The target is thioredoxin from Agaricomycetidae.

Target sequence: MVEKIESMEQFQKLINGDVPVVIDCYADWCGPCRTIAPIFAKLSDEFTQVKFYKLNIDEQQDISNKLQIRSIPAFFIFRKGNKIEELVGANPSALRVRIHRSLAGCPS

Starting nanobody sequence: QVQLVESGGGLVQAGGSLRLSCAVSGRTISTYFLGWFRQAPGKEREFVAGISWSGGSTYVADSAKGRFTISRDNAKNSVYLQMDSLKPEDTALYYCAAISTDYVENWDSASAYSYWGQGTQVTVSS

Predicted complex (target, then binder):
């Protein structure tokens, strides 16, 4: 399930958690963003150990500026306050690899 | 097809202001993302500011934040670049460009844009 980030406070809590969070940064006007969105949703059903969120960069300009977003779609994976993965562009296979890798970076 | 015509360039003293206009003609401007780029002699075209026509969302390069504002006028099918606090390094040929929102990912890359105006010269004297 893909949930929406609606505030800076929510964003800060999410990225500081123990579970990897992958964030789909998008804008409503962006065609490629719409194309990858259903794929992102499908990945959220596949990787149940990862939190899946989306961020509208026009609605959350302070967060977008903090992330220095200059291209969309952009994907960020955070854990324990650290950005551990980043992807720019609508590339489903590259996105899957990064999500999978975010779990392998966990101590076990 | 989309045609873009820039106007409003000129000579201005440092600290001054100019307003550039981009008149857009052709099909369905509402499905386009429009950008202003500039090119100083011997340099690559660089992104200045952009706007998604339908949503009115604006994006401004770091070098221009706080000084330049992009806007649109639906009635006149025009996009404007208000340039305040101008510096000599802002001297360049300024271009209006457009790309369909169906294809835009990288709004700050000149190679992403399909349609270009002829450019309007801005010269900022010290």
């Amino acid at each position: 399930m893909v949930e929406k980030i609606e505030s800076m406070e929510q964003f800060q809590k999410l990225i500081n958690g123990d579970v990897p969070v992958v964030i789909d940064c998008y804008a409503d006007w962006c065609g490629p963003c719409r194309t990858i969105a259903p794929i992102f949703a499908k990945l959220s059903d596949e990787f149940t150990q990862v939190k899946f969120y989306k961020l509208n960069i026009d609605e959350q300009q302070d967060i977008s500026n903090k992330l220095q977003i200059r291209s969309i779609p952009a994907f960020f994976i955070f854990r324990k306050g650290n950005k551990i993965e980043e992807l720019v562009g609508a590339n489903p296979s590259a996105l899957r690899v990064r999500i999978h890798r975010s779990l392998a970076g966990c101590p076990s | 097809q989309v045609q873009l015509v820039e106007s409003g360039g000129g000579l201005v003293q440092a600290g001054g202001s100019l307003r550039l206009s981009c008149a857009v003609s052709g099909r369905t401007i509402s499905t386009y993302f429009l950008g202003w780029f500039r090119q100083a002699p011997g340099k690559e075209r660089e992104f200045v500011a952009g706007i998604s026509w339908s949503g009115g969302s604006t994006y401004v390069a770091d070098s221009a934040k706080g000084r330049f504002t992009i806007s649109r006028d639906n009635a006149k099918n025009s996009v404007y670049l208000q340039m305040d606090s101008l510096k000599p390094e802002d001297t360049a040929l300024y271009y209006c460009a457009a790309i369909s929102t169906d294809y835009v990912e990288n709004w700050d890359s000149a190679s992403a844009y399909s349609y270009w105006g002829q450019g309007t010269q801005v010269t900022v004297s010290s």

All structures and changes in binding described here are computational predictions, unconfirmed by measurement.

The first design combines the binder edits G55I, E105Y and D108P, and it outperforms the starting nanobody in silico. The start has no reliable placement on the target, whereas this design does. In CDR2, Ile55 lies against target Asp28 and Trp29. In CDR3, Pro108 meets target Arg70, while Tyr105 rests on target Gly89 and hydrogen-bonds through its backbone to target Ser71 and Ile72. Added nonpolar surface and the removal of two negative charges may both help. All three edits are carried forward as the current lead.

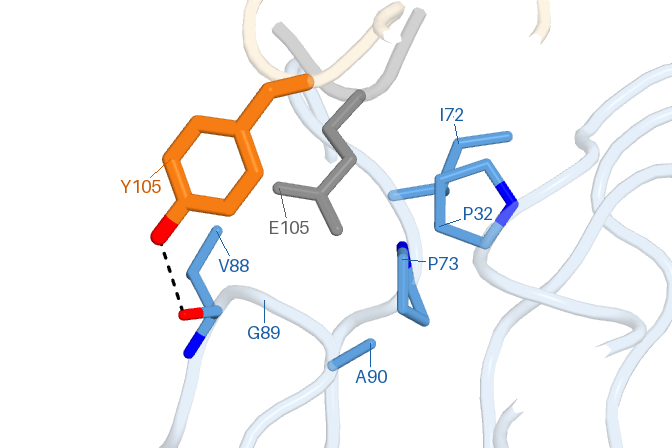
E105Y is shown with the old side chain in gray, the new one in orange and target residues, including Ile72 and Gly89, in blue. Each close-up shows one of several predicted models, with close polar atoms joined by dashes; the discussion ignores those that don't recur across predictions.

With T101I, Y105E and N106V, predicted affinity decreases sharply, and the binder loses its defined position. In the current lead, Thr101 touches target Trp29 and shares a backbone hydrogen bond with target Gly31, while Asn106 grazes target Arg70 and Ser71. Returning a charge to position 105 may be costly, though the edits cannot be separated.

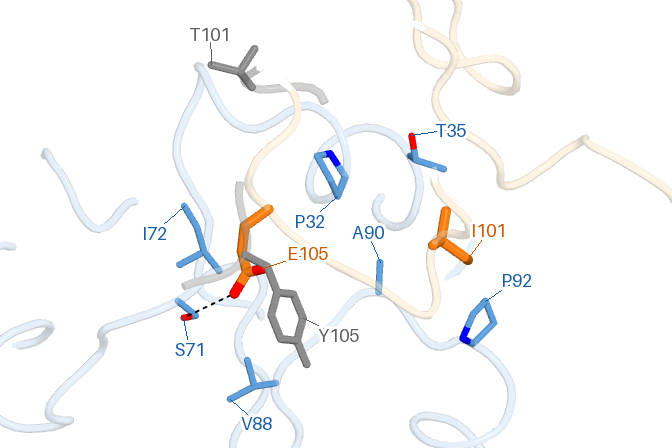
Y105E and T101I are shown near target Pro32, Ser71 and Ile72.

A design carrying T101F, Y105F and P108D underperforms by a wide margin in silico and yields no dependable complex. Phenylalanine preserves the ring at 105, so likelier causes are its bulk at 101, beside target Trp29, or the loss of the proline that meets target Arg70.

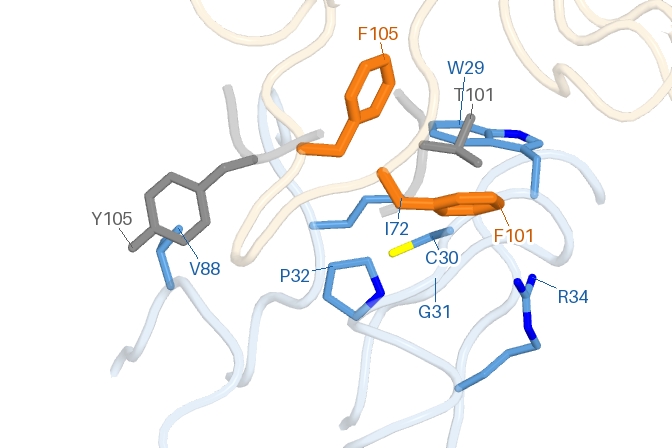
Y105F and T101F are shown with target Trp29, Pro32 and Ile72.

Together, T101N, Y105Q and P108D are predicted to be very harmful. Residues that lie against target Trp29, Gly89 and Arg70, respectively, all become more polar. Their greater preference for water may explain why no clear binding mode remains.

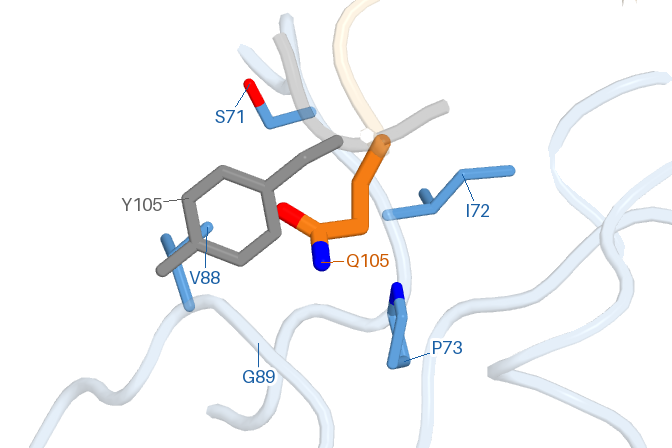
Y105Q is shown beside target Ser71, Ile72 and Gly89.

Predicted affinity falls steeply with S52Q, S54T and Y105F, leaving the placement uncertain. Binder Ser52 sits against target Trp29 and binder Ser54 just reaches it, so larger side chains may crowd the indole ring. An effect of removing the tyrosine hydroxyl cannot be excluded.

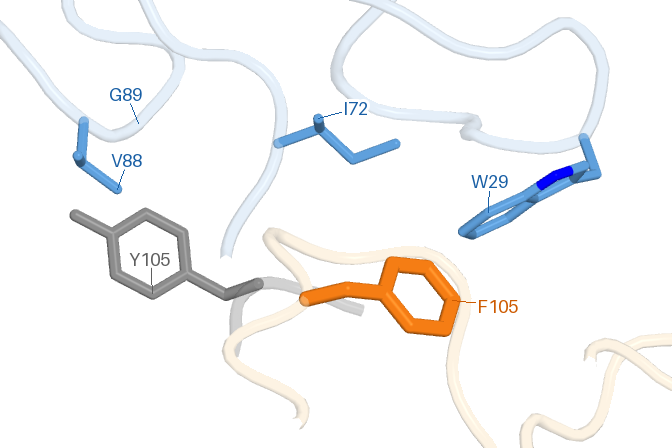
Y105F is shown with target Trp29, Ile72 and Gly89.

The combination of S54T, V104T and N106Y greatly underperforms in silico, with no settled orientation. Binder Val104 contacts target Trp29, and threonine puts a hydroxyl into that nonpolar contact. Tyrosine at 106 may also be hard to accommodate near target Arg70 and Ser71.

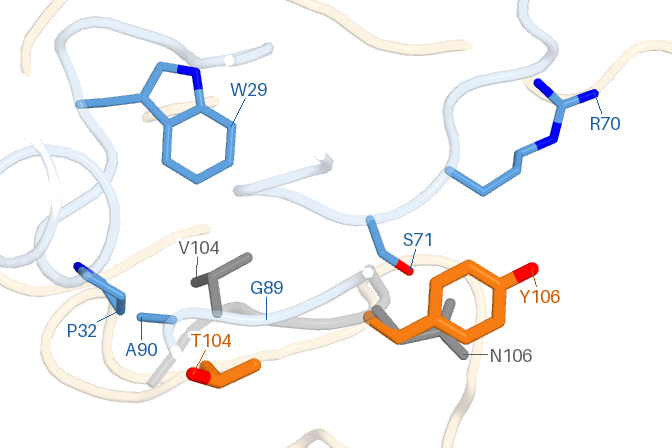
V104T and N106Y are laid onto the earlier pose, near target Trp29, Arg70 and Ser71.

The single edit P108E increases predicted affinity. Like proline, glutamate lies against target Arg70, but it also forms a salt bridge with it. This charge pairing apparently outweighs the loss of the hydrogen bond from the binder's Tyr105 backbone to target Ser71. The design becomes the current lead.

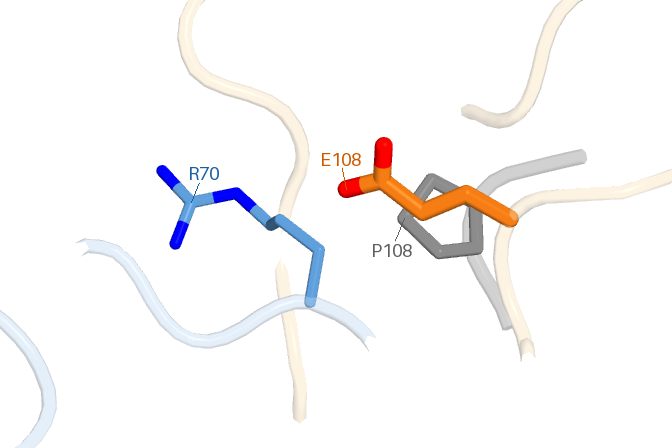
P108E is shown beside target Arg70.

Adding D102S, Y105E and N106V is predicted to be strongly harmful, and the complex is no longer well defined. Binder Asp102 only skims target Gly31, Pro32 and Arg34, but in the current lead Asn106 hydrogen-bonds to target Ser71. Valine has no polar side chain to offer there, and glutamate again replaces the ring at 105. Either could contribute.

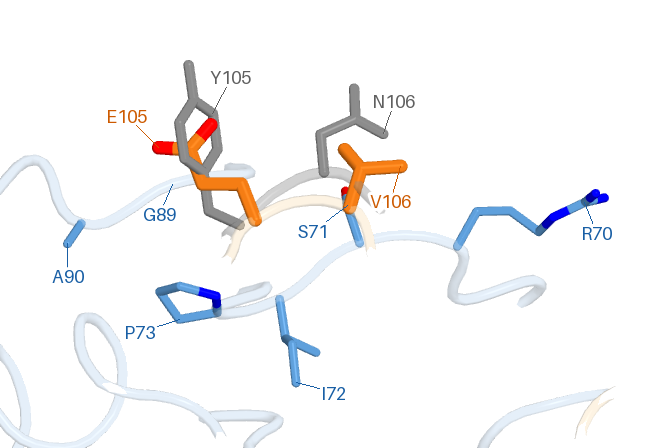
Y105E and N106V are shown with target Arg70, Ser71 and Ile72.

The CDR1 edit T31N is predicted to be harmless, leaving binding about the same. Neither residue makes steady contact with the target. The binder's Tyr105 backbone regains its hydrogen bond to target Ser71 without evident benefit, and the edit is not kept.

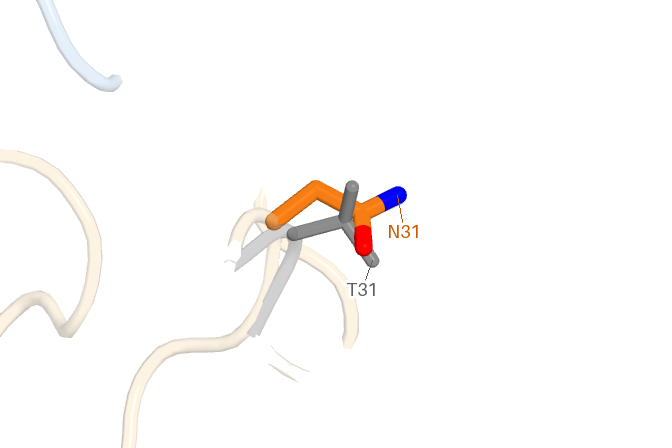
T31N is shown with no target residue close enough to draw.

When I55S, Y59D and Y105G are combined, predicted affinity drops greatly and no convincing pose emerges. In the current lead, Tyr59 hydrogen-bonds to target Trp29 and Asp58 and rests against target Trp29 and Ile57. Shrinking it along with binder Ile55 probably uncovers the tryptophan, while glycine may loosen CDR3.

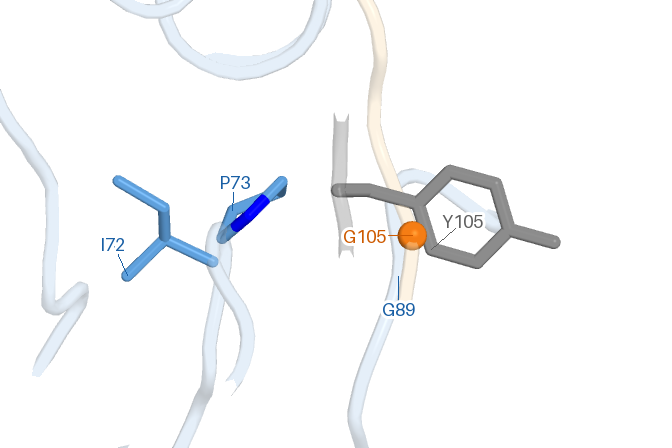
Y105G is laid onto the earlier pose, beside target Ile72, Pro73 and Gly89.

On its own, S52Y underperforms severely in silico. The small serine fits against target Trp29, whereas with tyrosine the binder cannot be placed reliably. The position appears to have little spare room, consistent with the earlier design containing S52Q.

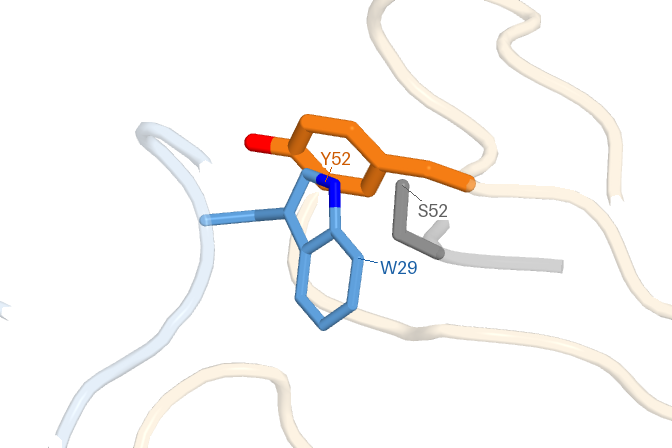
S52Y is shown next to target Trp29.

The edits F33E, S54A and Y103R bring a large decrease in predicted affinity and an unresolved binding mode. Binder Ser54 and Tyr103 make only glancing contacts, but binder Phe33 lies against target Trp29. Exchanging that aromatic partner for a carboxylate is a plausible cause.

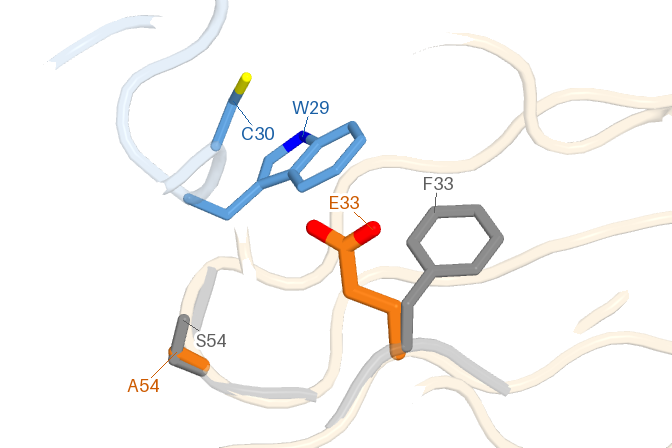
F33E and S54A are laid onto the earlier pose, near target Trp29 and Cys30.

A design with S52P, T101S and E108P greatly outperforms the current lead in silico. Binder Pro52 keeps the contact with target Trp29, probably because its ring is compact and nonpolar. Binder Ser101 gives up threonine's contacts with target Trp29 and Gly31 and only brushes target Pro32. Meanwhile, the binder's unedited Tyr103 settles onto target Gly89 and hydrogen-bonds to the backbone of target Val88 and Ala90.

These gains seem to outweigh the loss of salt bridges from binder Glu108 and Asp62 to target Arg70, and of binder Val104's contact with target Trp29. Since glutamate was earlier favored over proline at 108, the benefit may come from 52 or 101, but no edit is isolated. All three pass into the current lead.

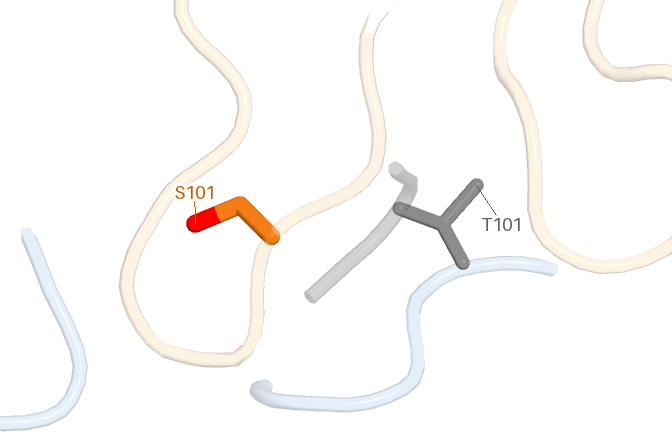
T101S is shown with the old binder laid onto the new pose and no target residue close enough to draw.

The set P52Q, I55T and S57Y is predicted to be highly harmful, leaving no trustworthy placement. Two nonpolar neighbors of target Trp29 become polar, and binder Ser57, which hydrogen-bonds to target Asp58, gives way to a large ring. CDR2 probably no longer fits this surface.

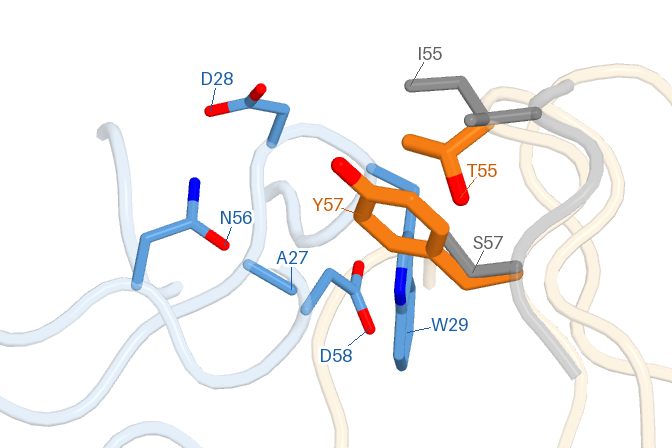
S57Y and I55T are laid onto the earlier pose, near target Asp28, Trp29 and Asp58.

With Y59P, D102P and Y105F, predicted affinity decreases greatly, although the complex stays defined. Binder Phe105 retains tyrosine's contacts with target Trp29, Pro32 and Ile72, and position 102 remains marginal. Binder Pro59, however, loses every contact with target Trp29, Ile57 and Asp58, making it the likeliest cause.

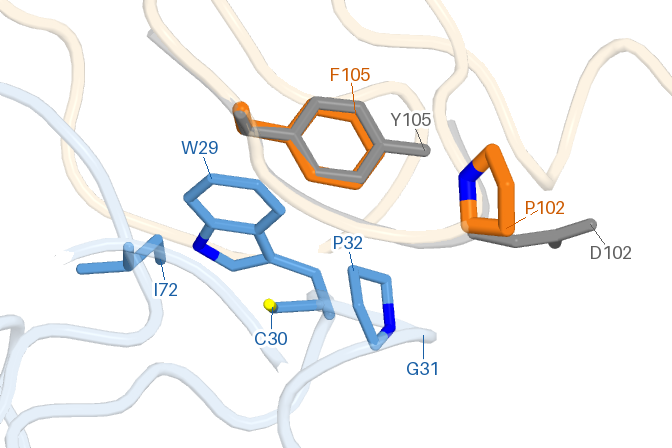
Y105F and D102P are shown with target Trp29, Pro32 and Ile72.

Y105G alone underperforms heavily in silico, and the pose becomes uncertain. Glycine could in principle keep the backbone hydrogen bond to target Ile72, but it cannot cover target Trp29 and Pro32. The ring probably both buries that surface and steadies the loop.

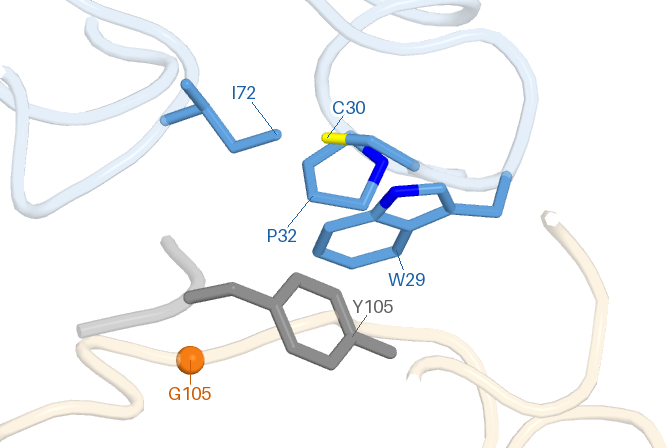
Y105G is laid onto the earlier pose, beside target Trp29, Pro32 and Ile72.

Combining Y103W, Y105Q and N106Y is predicted to be very harmful. Binder Trp103 loses the hold on target Val88 through Asn91, and binder Val104 moves from target Gly89 to Trp29. Binder Gln105 keeps target Pro32 and Ile72 but leaves Trp29, while binder Tyr106 touches target Arg70 and Ser71 without asparagine's hydrogen bond. A new backbone bond from binder Ser101 to target Gly31 and a salt bridge from binder Asp102 to target Arg34 evidently do not compensate.

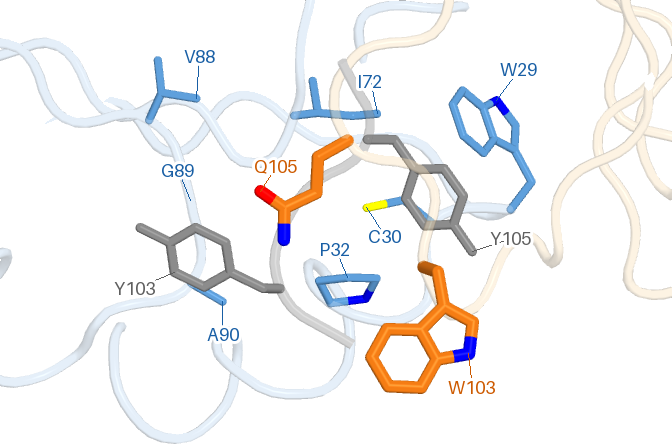
Y105Q and Y103W are shown with target Trp29, Pro32, Val88 and Ala90.

The single edit Y59D decreases predicted affinity. Aspartate forms a salt bridge with target Arg70 but forfeits tyrosine's contacts with target Trp29, Ile57 and Asp58. Binder Trp107 also parts from target Ile57 and Ile69, suggesting that the tyrosine supports neighboring contacts as well as its own.

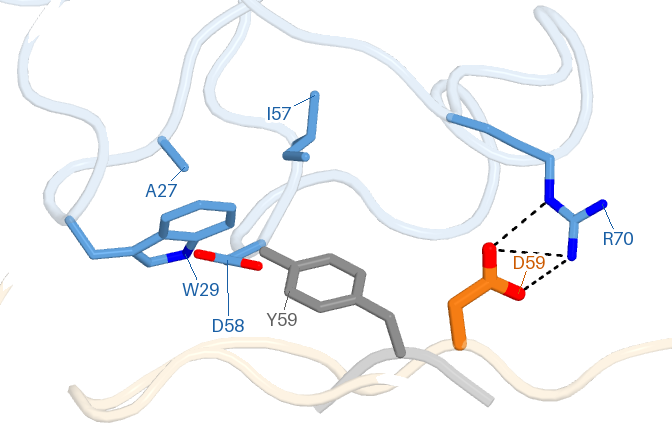
Y59D is shown with target Trp29, Ile57, Asp58 and Arg70.

The best design overall carries S52P, G55I, T101S, E105Y and D108P, and it far outperforms the starting nanobody in silico.

Final sequence: QVQLVESGGGLVQAGGSLRLSCAVSGRTISTYFLGWFRQAPGKEREFVAGIPWSIGSTYVADSAKGRFTISRDNAKNSVYLQMDSLKPEDTALYYCAAISSDYVYNWPSASAYSYWGQGTQVTVSS

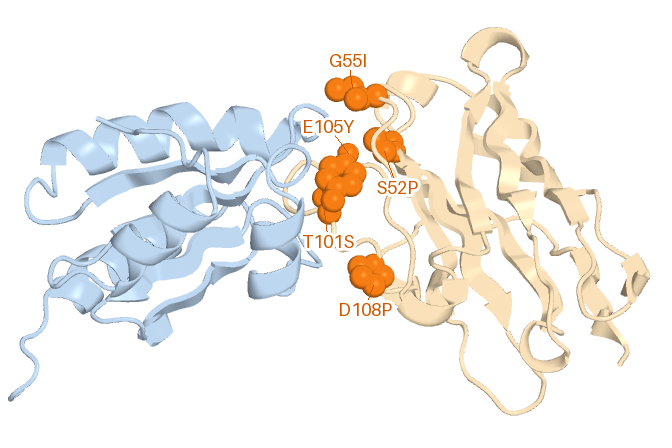
The final complex is shown with the target in pale blue, the binder in pale orange and side chains that differ from the start as orange spheres.

The predictions favor a binder that surrounds target Trp29 with aromatic and nonpolar side chains, here the binder's Phe33, Pro52, Ile55, Tyr59, Tyr105 and Trp107. Single edits give the firmest support for a compact residue at 52, a ring able to hydrogen-bond at 59, and a substantial side chain, probably aromatic, at 105. Around this core, the modelled backbone of binder Tyr103, Tyr105 and Trp107 pairs with that of target Ala90, Ile72 and Arg70, respectively. Small polar residues, the binder's Ser57 and Asn106, add hydrogen bonds to target Asp58 and Ser71. Either proline or glutamate at 108 can meet target Arg70.

The predictions disfavor bulk at 52, aspartate at 59 and glycine at 105. Less directly, they argue against replacing binder Tyr103 or making the partners of target Trp29 more polar. A salt bridge is predicted to help when the existing packing survives, but not to make up for lost aromatic contacts and hydrogen bonds.